Client: The target is a eukaryotic nucleoside diphosphate kinase: MNSCSRKMASNTERTFIAIKPDGVQRGLIGEIIKRFEQKGFFLVAMKFLNASEELLKQHYIDLKDRPFYPGLVKYMNSGPVVAMVWEGLNVVKTGRVMLGETNPADSKPGTIRGDFCIQVGRNIIHGSDSVESAQKEINLWFKPEELVNFKSCARDWIYE

The starting minibinder is: ETIRELKRLLRLAMAEYARVRAAGDSSAETEQYKEPIQSAMIWYIREIARRRRNGESDDDDDQ

Predicted complex (target, then binder):
Amino acid sequence: MNSCSRKMASNTERTFIAIKPDGVQRGLIGEIIKRFEQKGFFLVAMKFLNASEELLKQHYIDLKDRPFYPGLVKYMNSGPVVAMVWEGLNVVKTGRVMLGETNPADSKPGTIRGDFCIQVGRNIIHGSDSVESAQKEINLWFKPEELVNFKSCARDWIYE
Amino acid sequence: ETIRELKRLLRLAMAEYARVRAAGDSSAETEQYKEPIQSAMIWYIREIARRRRNGESDDDDDQ
Repeated sequence: MNSCSRKMASNTERTFIAIKPDGVQRGLIGEIIKRFEQKGFFLVAMKFLNASEELLKQHYIDLKDRPFYPGLVKYMNSGPVVAMVWEGLNVVKTGRVMLGETNPADSKPGTIRGDFCIQVGRNIIHGSDSVESAQKEINLWFKPEELVNFKSCARDWIYE
Repeated sequence: ETIRELKRLLRLAMAEYARVRAAGDSSAETEQYKEPIQSAMIWYIREIARRRRNGESDDDDDQ
């Protein structure tokens, strides 16, 4: 079937976005969600959770042999996070632009980190760096039944 | 973890951070790699301080 949803393979691109414990503690959940919705992206999944150490060890598995790895896992385990999946055209790349630079000092005003962050170790949010890593992260953090595949009427007003 | 182990892990994270800085590369990939190192260092520093406030000994003189 060649539906609008299926034809939008690029329009159905997904990214994983996680609000880190510092972003949650600073009360930035609503603002971050608002920015993604106002851009025209669609929320596919969201959960508020205390991420287990096992989950976090898999999320950061490429860093497992680095000396900082235990502290990284402990930091992300130190408080609740919001895990999210967003959908839309170029959402991986655009999401990274919206987040700003990893170092907030390099982030432009108008980006999430440029507006809300000062130090790189407190950059409040994670976003996937590629479509491939996005799929891995989505599969790790969400079961397939937790992803919501609704057809929004707004799509025709966002995409040609 | 004891404070002694946290200090060991902090020193290792600091060494890795220094190594990355000494390479002098300011690319986006290098900045992305620095971020988790700094997050870990901050957690170790704060956790050591929290445990000292709660009366736990450093174990630095422990052999």

Consultant: All structures and binding effects discussed here are computed, and none are measured.

Client: Is predicted binding lower or higher after the binder changes E1W and A40V?

Consultant: Lower, so the starting design remains the incumbent. E1, at the binder's tip, only grazes the target's K74, while A40, in the second helix, rests against the target's F68, G71 and L72. The mutant has no reliable pose. Valine may crowd that snug site, but the two changes cannot be separated.

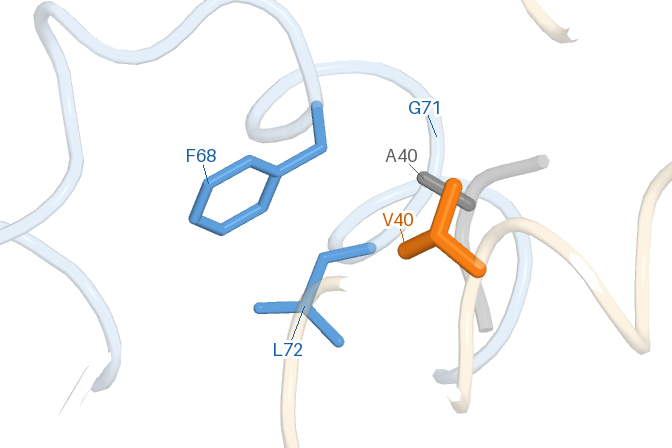
A40V beside the target's F68, G71 and L72, with the old side chain gray, the new one orange and target residues blue. In every panel, a dashed line is a polar contact in that particular model; the text counts only contacts that most of the models share.

Client: True or false: the Q32V and A40G mutant is predicted to bind less tightly than the incumbent.

Consultant: False; it is predicted to bind more tightly and becomes the incumbent. Q32, in the second helix, brushes the target's R96, T102 and D129; valine brushes only D129. Glycine at 40 makes lighter contact than alanine, and the binder's W43 now reaches the target's G71. Removing a methyl group may let the helix settle closer, though neither change can be credited alone.

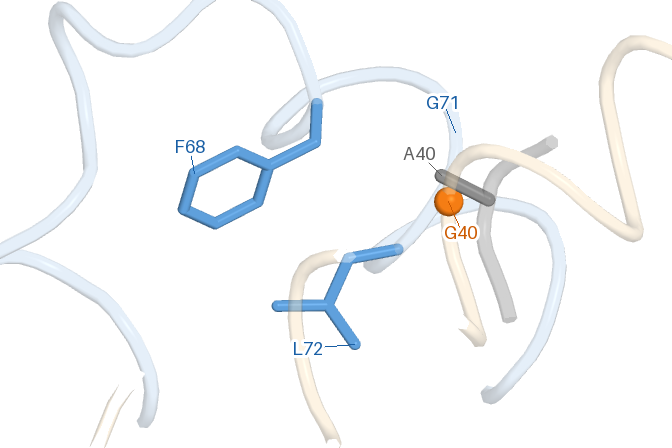
A40G with the target's F68, G71 and L72.

Client: How would you characterise the impact of S57P on the bound state?

Consultant: The modelled bound state is essentially unaltered, and the incumbent stays. Neither serine nor proline makes lasting target contact from this position in the binder's tail.

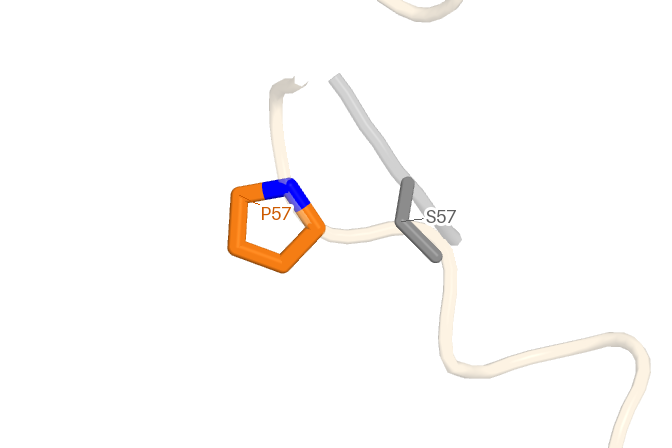
S57P, with no target residue near enough to draw.

Client: Is the E1K and E35K mutant expected to keep, gain or lose binding?

Consultant: It is likely to lose a great deal, and is dropped. E1 has no persistent contact, but E35, in the second helix, forms salt bridges with the target's K20 and R113 and a hydrogen bond with N123. No dependable pose remains. Placing lysine among positive charges is the probable cause, although E1K comes with it.

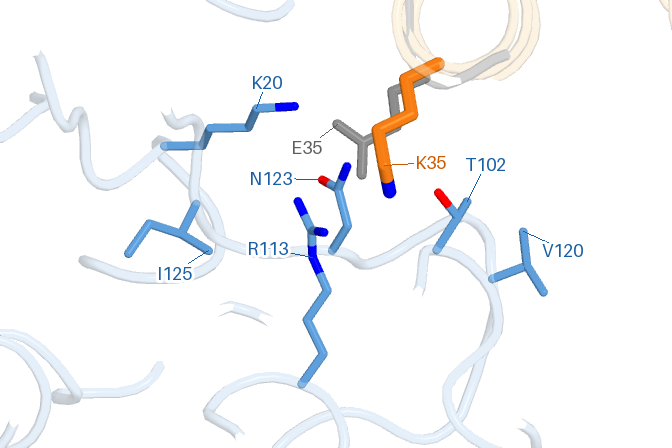
E35K overlaid on the incumbent's pose, near the target's K20, R113 and N123.

Client: Does Y44T compromise predicted binding relative to the incumbent?

Consultant: Yes, severely, so it is set aside. Y44, in the second helix, lies against the target's G71 and hydrogen-bonds to the backbone of P67 and G71. Threonine yields no convincing pose. It keeps a hydroxyl, but is presumably too short to cover the surface the ring covers.

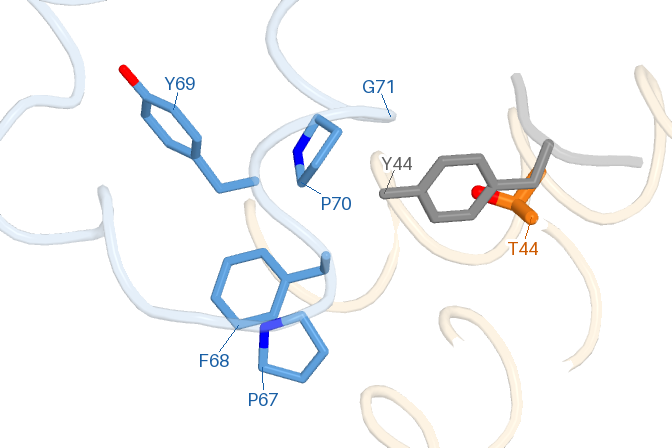
Y44T beside the target's P67, F68 and G71.

Client: Is predicted binding lower or higher after Y44L?

Consultant: Much lower, and tyrosine stays. Leucine also leaves the pose uncertain, so hydrophobic bulk alone seems insufficient. A glycine such as the target's G71 leaves the backbone exposed, which may suit a flat ring better than a branched chain.

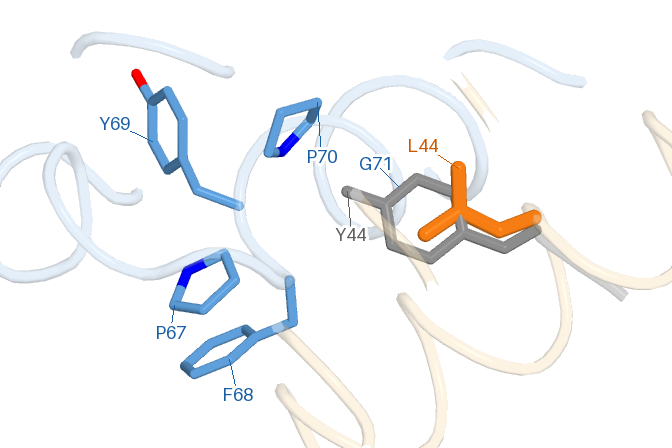
Y44L beside the target's P67, F68 and G71.

Client: True or false: the E1L mutant is predicted to bind less tightly than the incumbent.

Consultant: False; predicted binding is roughly equal, and the incumbent stands. Neither residue holds on to the target from the binder's tip. The binder's S39 loses its contact with the target's Y75, at no evident cost. This tolerance points suspicion toward A40V and E35K in the earlier pairs.

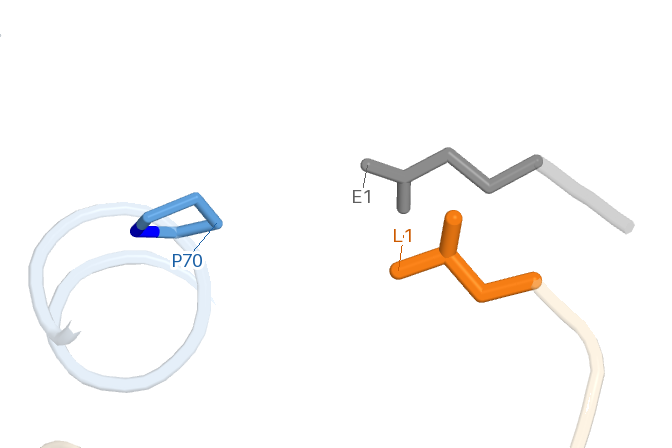
E1L near the target's P70.

Client: What impact does S39V have on the bound state?

Consultant: The modelled bound state is strongly destabilised, so serine is retained. S39, in the second helix, sits against the target's Y75, and with valine the binder cannot be placed reliably. The site may be too tight for a branched side chain, or may need a polar one.

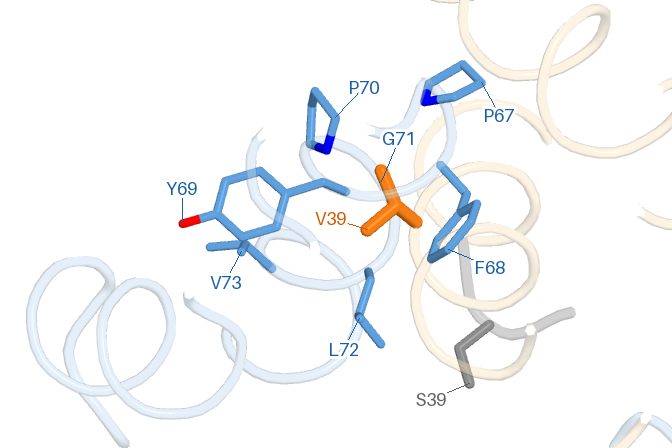
S39V overlaid on the incumbent's pose, near the target's F68, G71 and L72.

Client: Should A13S keep, gain or lose binding?

Consultant: It is likely to gain, and becomes the incumbent. A13, in the first helix, touches the target's F68. Serine preserves that contact and adds a hydrogen bond to F68's backbone, plausibly anchoring the target's loop with little added bulk. The binder's E35 stops packing against the target's N123, but the balance is favorable.

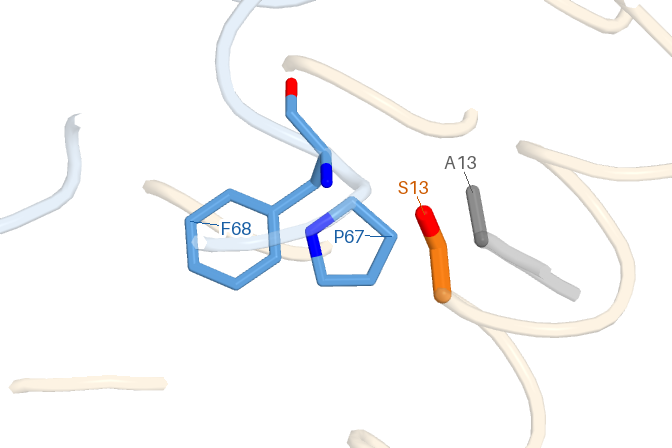
A13S with the target's P67 and F68.

Client: Does P36N compromise predicted binding?

Consultant: No, it is a large predicted improvement and the new incumbent. P36, in the second helix, contacts the target's L63 and F68; asparagine contacts Y60, L63 and L72. The binder's A28, Y33 and I42 gain contacts with the target's D129, F68 and Y75 respectively, while others go, including E35's salt bridge to the target's K20. Proline lacks the backbone hydrogen a helix needs, so replacing it may let this helix sit more comfortably.

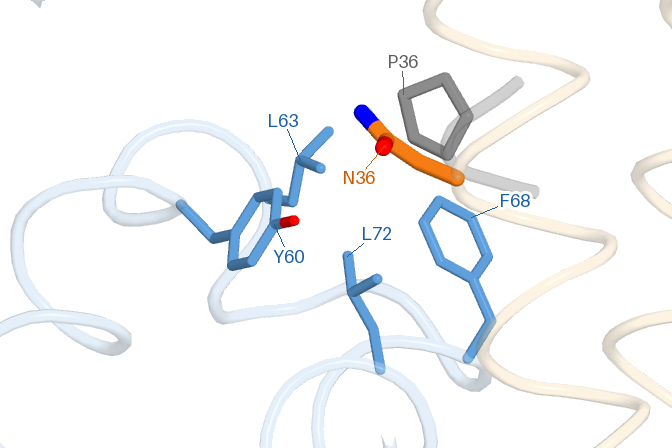
P36N among the target's Y60, L63, F68 and L72.

Client: Is predicted binding lower or higher after N36S?

Consultant: Neither; it is essentially the same, and asparagine stays. Serine keeps the contact with the target's L72 but gives up Y60 and L63. That suggests the earlier gain owes more to removing proline than to asparagine's particular contacts.

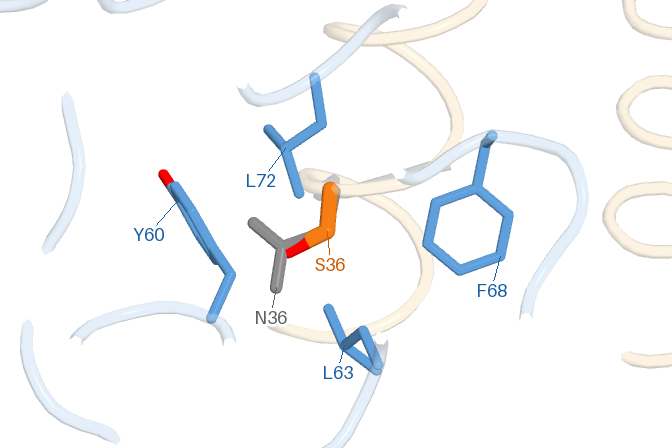
N36S among the target's Y60, L63, F68 and L72.

Client: True or false: the A28N and I37Q mutant is predicted to bind less tightly than the incumbent.

Consultant: True, far less tightly by prediction, and it is discarded. In the second helix, A28 meets the target's D129 and I37 leans on its F68. The mutant has no trustworthy pose. Polar glutamine may be a poor partner for the aromatic ring, or asparagine may crowd D129; the pair does not reveal which.

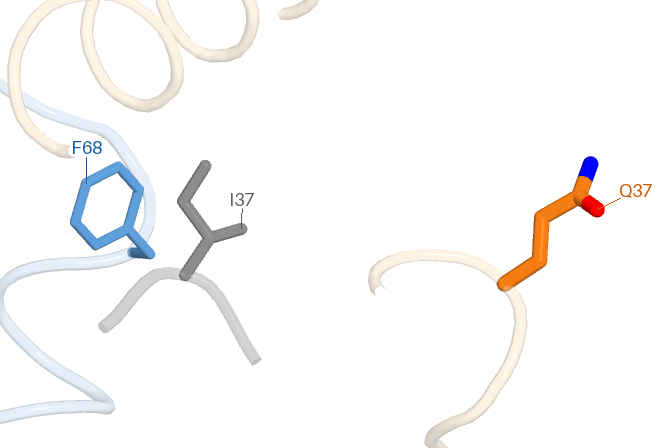
I37Q overlaid on the incumbent's pose, beside the target's F68.

Client: How would you characterise the impact of Q38D with S39Y on the bound state?

Consultant: The modelled bound state is greatly destabilised, and neither change is kept. Q38, in the second helix, touches the target's R122 and shares a backbone hydrogen bond with it. In this incumbent, S39 hydrogen-bonds to the target's K20 and N123 while resting on Y75. The mutant finds no clear pose. As with valine, a larger residue at 39 may not fit, though aspartate at 38 could contribute.

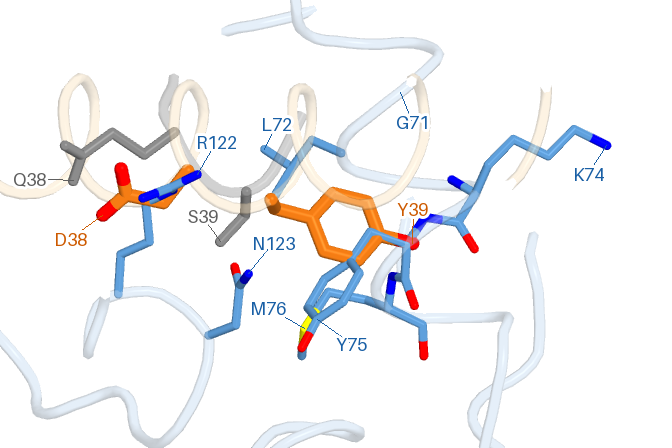
S39Y and Q38D overlaid on the incumbent's pose, near the target's Y75, R122 and N123.

Client: Is I42L expected to keep, gain or lose binding?

Consultant: It is likely to keep it, without displacing the incumbent. I42, in the second helix, contacts the target's Y75; leucine does too, and also reaches R122. Either hydrophobic shape appears adequate, and the extra contact brings no clear benefit.

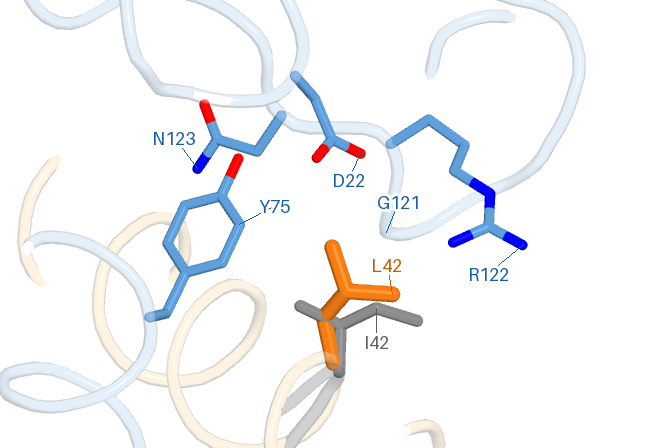
I42L near the target's Y75 and R122.

Client: Does E31D with Y44F compromise predicted binding?

Consultant: No, it roughly matches the incumbent, which stays. E31, in the second helix, hydrogen-bonds to the target's T102; aspartate loses that bond and sits near the like-charged E101. Phenylalanine at 44 loses tyrosine's hydrogen bonds but still covers the target's F68 and G71. Set beside threonine and leucine, this suggests the ring matters more than the hydroxyl.

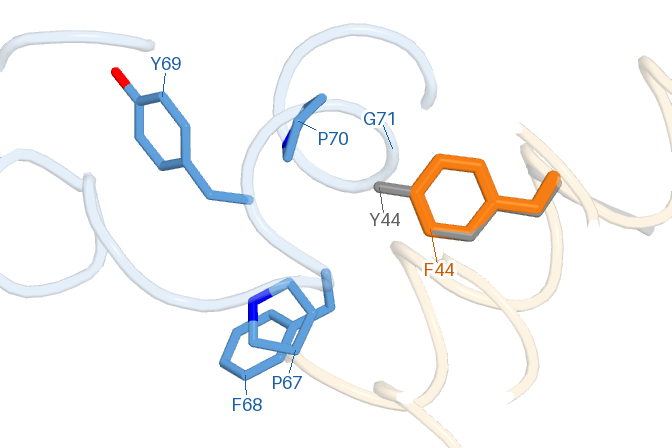
Y44F beside the target's P67, F68 and G71.

Client: Is predicted binding lower or higher after Q38L?

Consultant: About the same, so glutamine remains. Leucine trades glutamine's contacts with the target's R122 for packing against V120. The binder's I42 moves from the target's Y75 to G121, and the binder's R46 loses a salt bridge to the target's D22. This side of the interface seems to accept alternative arrangements.

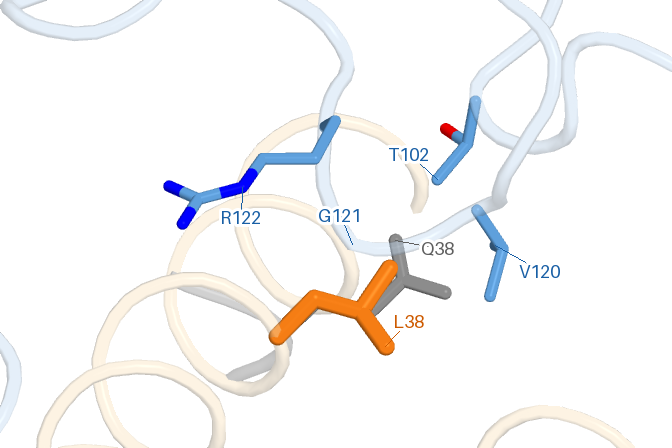
Q38L near the target's V120, G121 and R122.

Client: True or false: the E29Y mutant is predicted to bind less tightly than the incumbent.

Consultant: True, by a wide predicted margin, and it is dropped. E29, early in the second helix, only skims the target's D129, yet tyrosine leaves no credible pose. So faint a contact does not explain the loss.

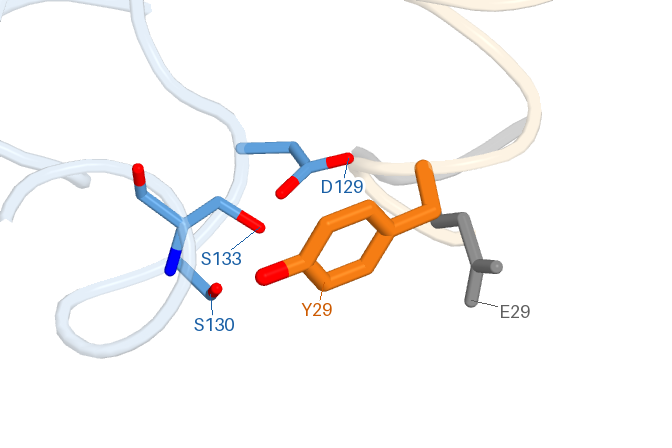
E29Y overlaid on the incumbent's pose, near the target's D129, S130 and S133.

Client: What impact do S13Y and E29K have on the bound state?

Consultant: The modelled bound state is strongly destabilised, and the incumbent holds. Tyrosine at 13 touches the target's P67 and F68, with the backbone hydrogen bond shifting from F68 to P67. The binder's L9 loses contact with P67, and its Y44 loses both the bond to P67 and the packing on F68. Lysine at 29 still only skims the target's D129, and a new salt bridge from the binder's R21 to the target's D106 does not compensate. The bulky ring may displace its neighbours, but both mutants replacing E29 fare badly, so the blame is uncertain.

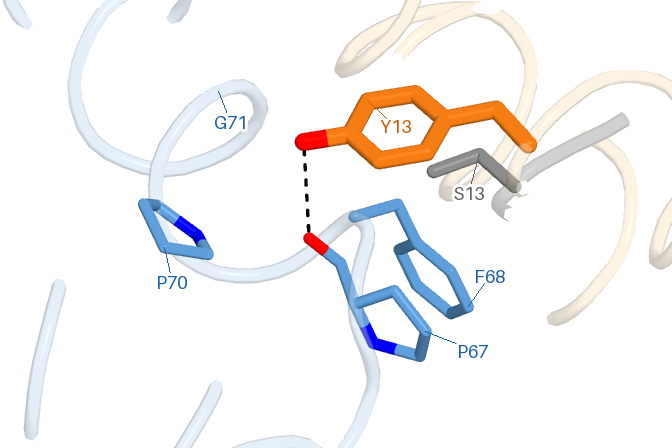
S13Y beside the target's P67, F68, P70 and G71.

Client: Which design is best overall?

Consultant: The one carrying A13S, Q32V, P36N and A40G, which has a confidently modelled interface and is predicted to bind far better than the start: ETIRELKRLLRLSMAEYARVRAAGDSSAETEVYKENIQSGMIWYIREIARRRRNGESDDDDDQ

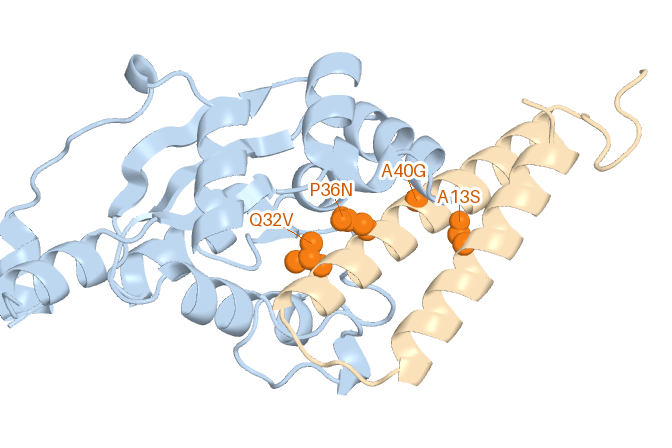
The final complex, with the target pale blue, the binder pale orange and side chains that differ from the start as orange spheres.

Client: What does this target want from a binder?

Consultant: The predictions favor close coverage of the target's stretch from P67 to Y75. On the binder, that means an aromatic ring at 44, serine at 13 to bond with the target's backbone, and hydrophobic support from I37, W43 and isoleucine or leucine at 42. They favor small residues where the second helix comes close: serine at 39, glycine at 40 (seen only together with V32), and asparagine or serine at 36. An acidic residue at 35 suits the target's positive patch, pairing with R96 and R113 in the best design.

The binder's positions 1 and 57 tolerate the single changes tried, and 38 accepts leucine. The predictions argue against proline at 36, larger residues at 39, non-aromatic residues at 44 and tyrosine at 29. From paired changes, and so less certainly, they also discourage bulk at 13 or 40, positive charge at 35 and a polar residue at 37.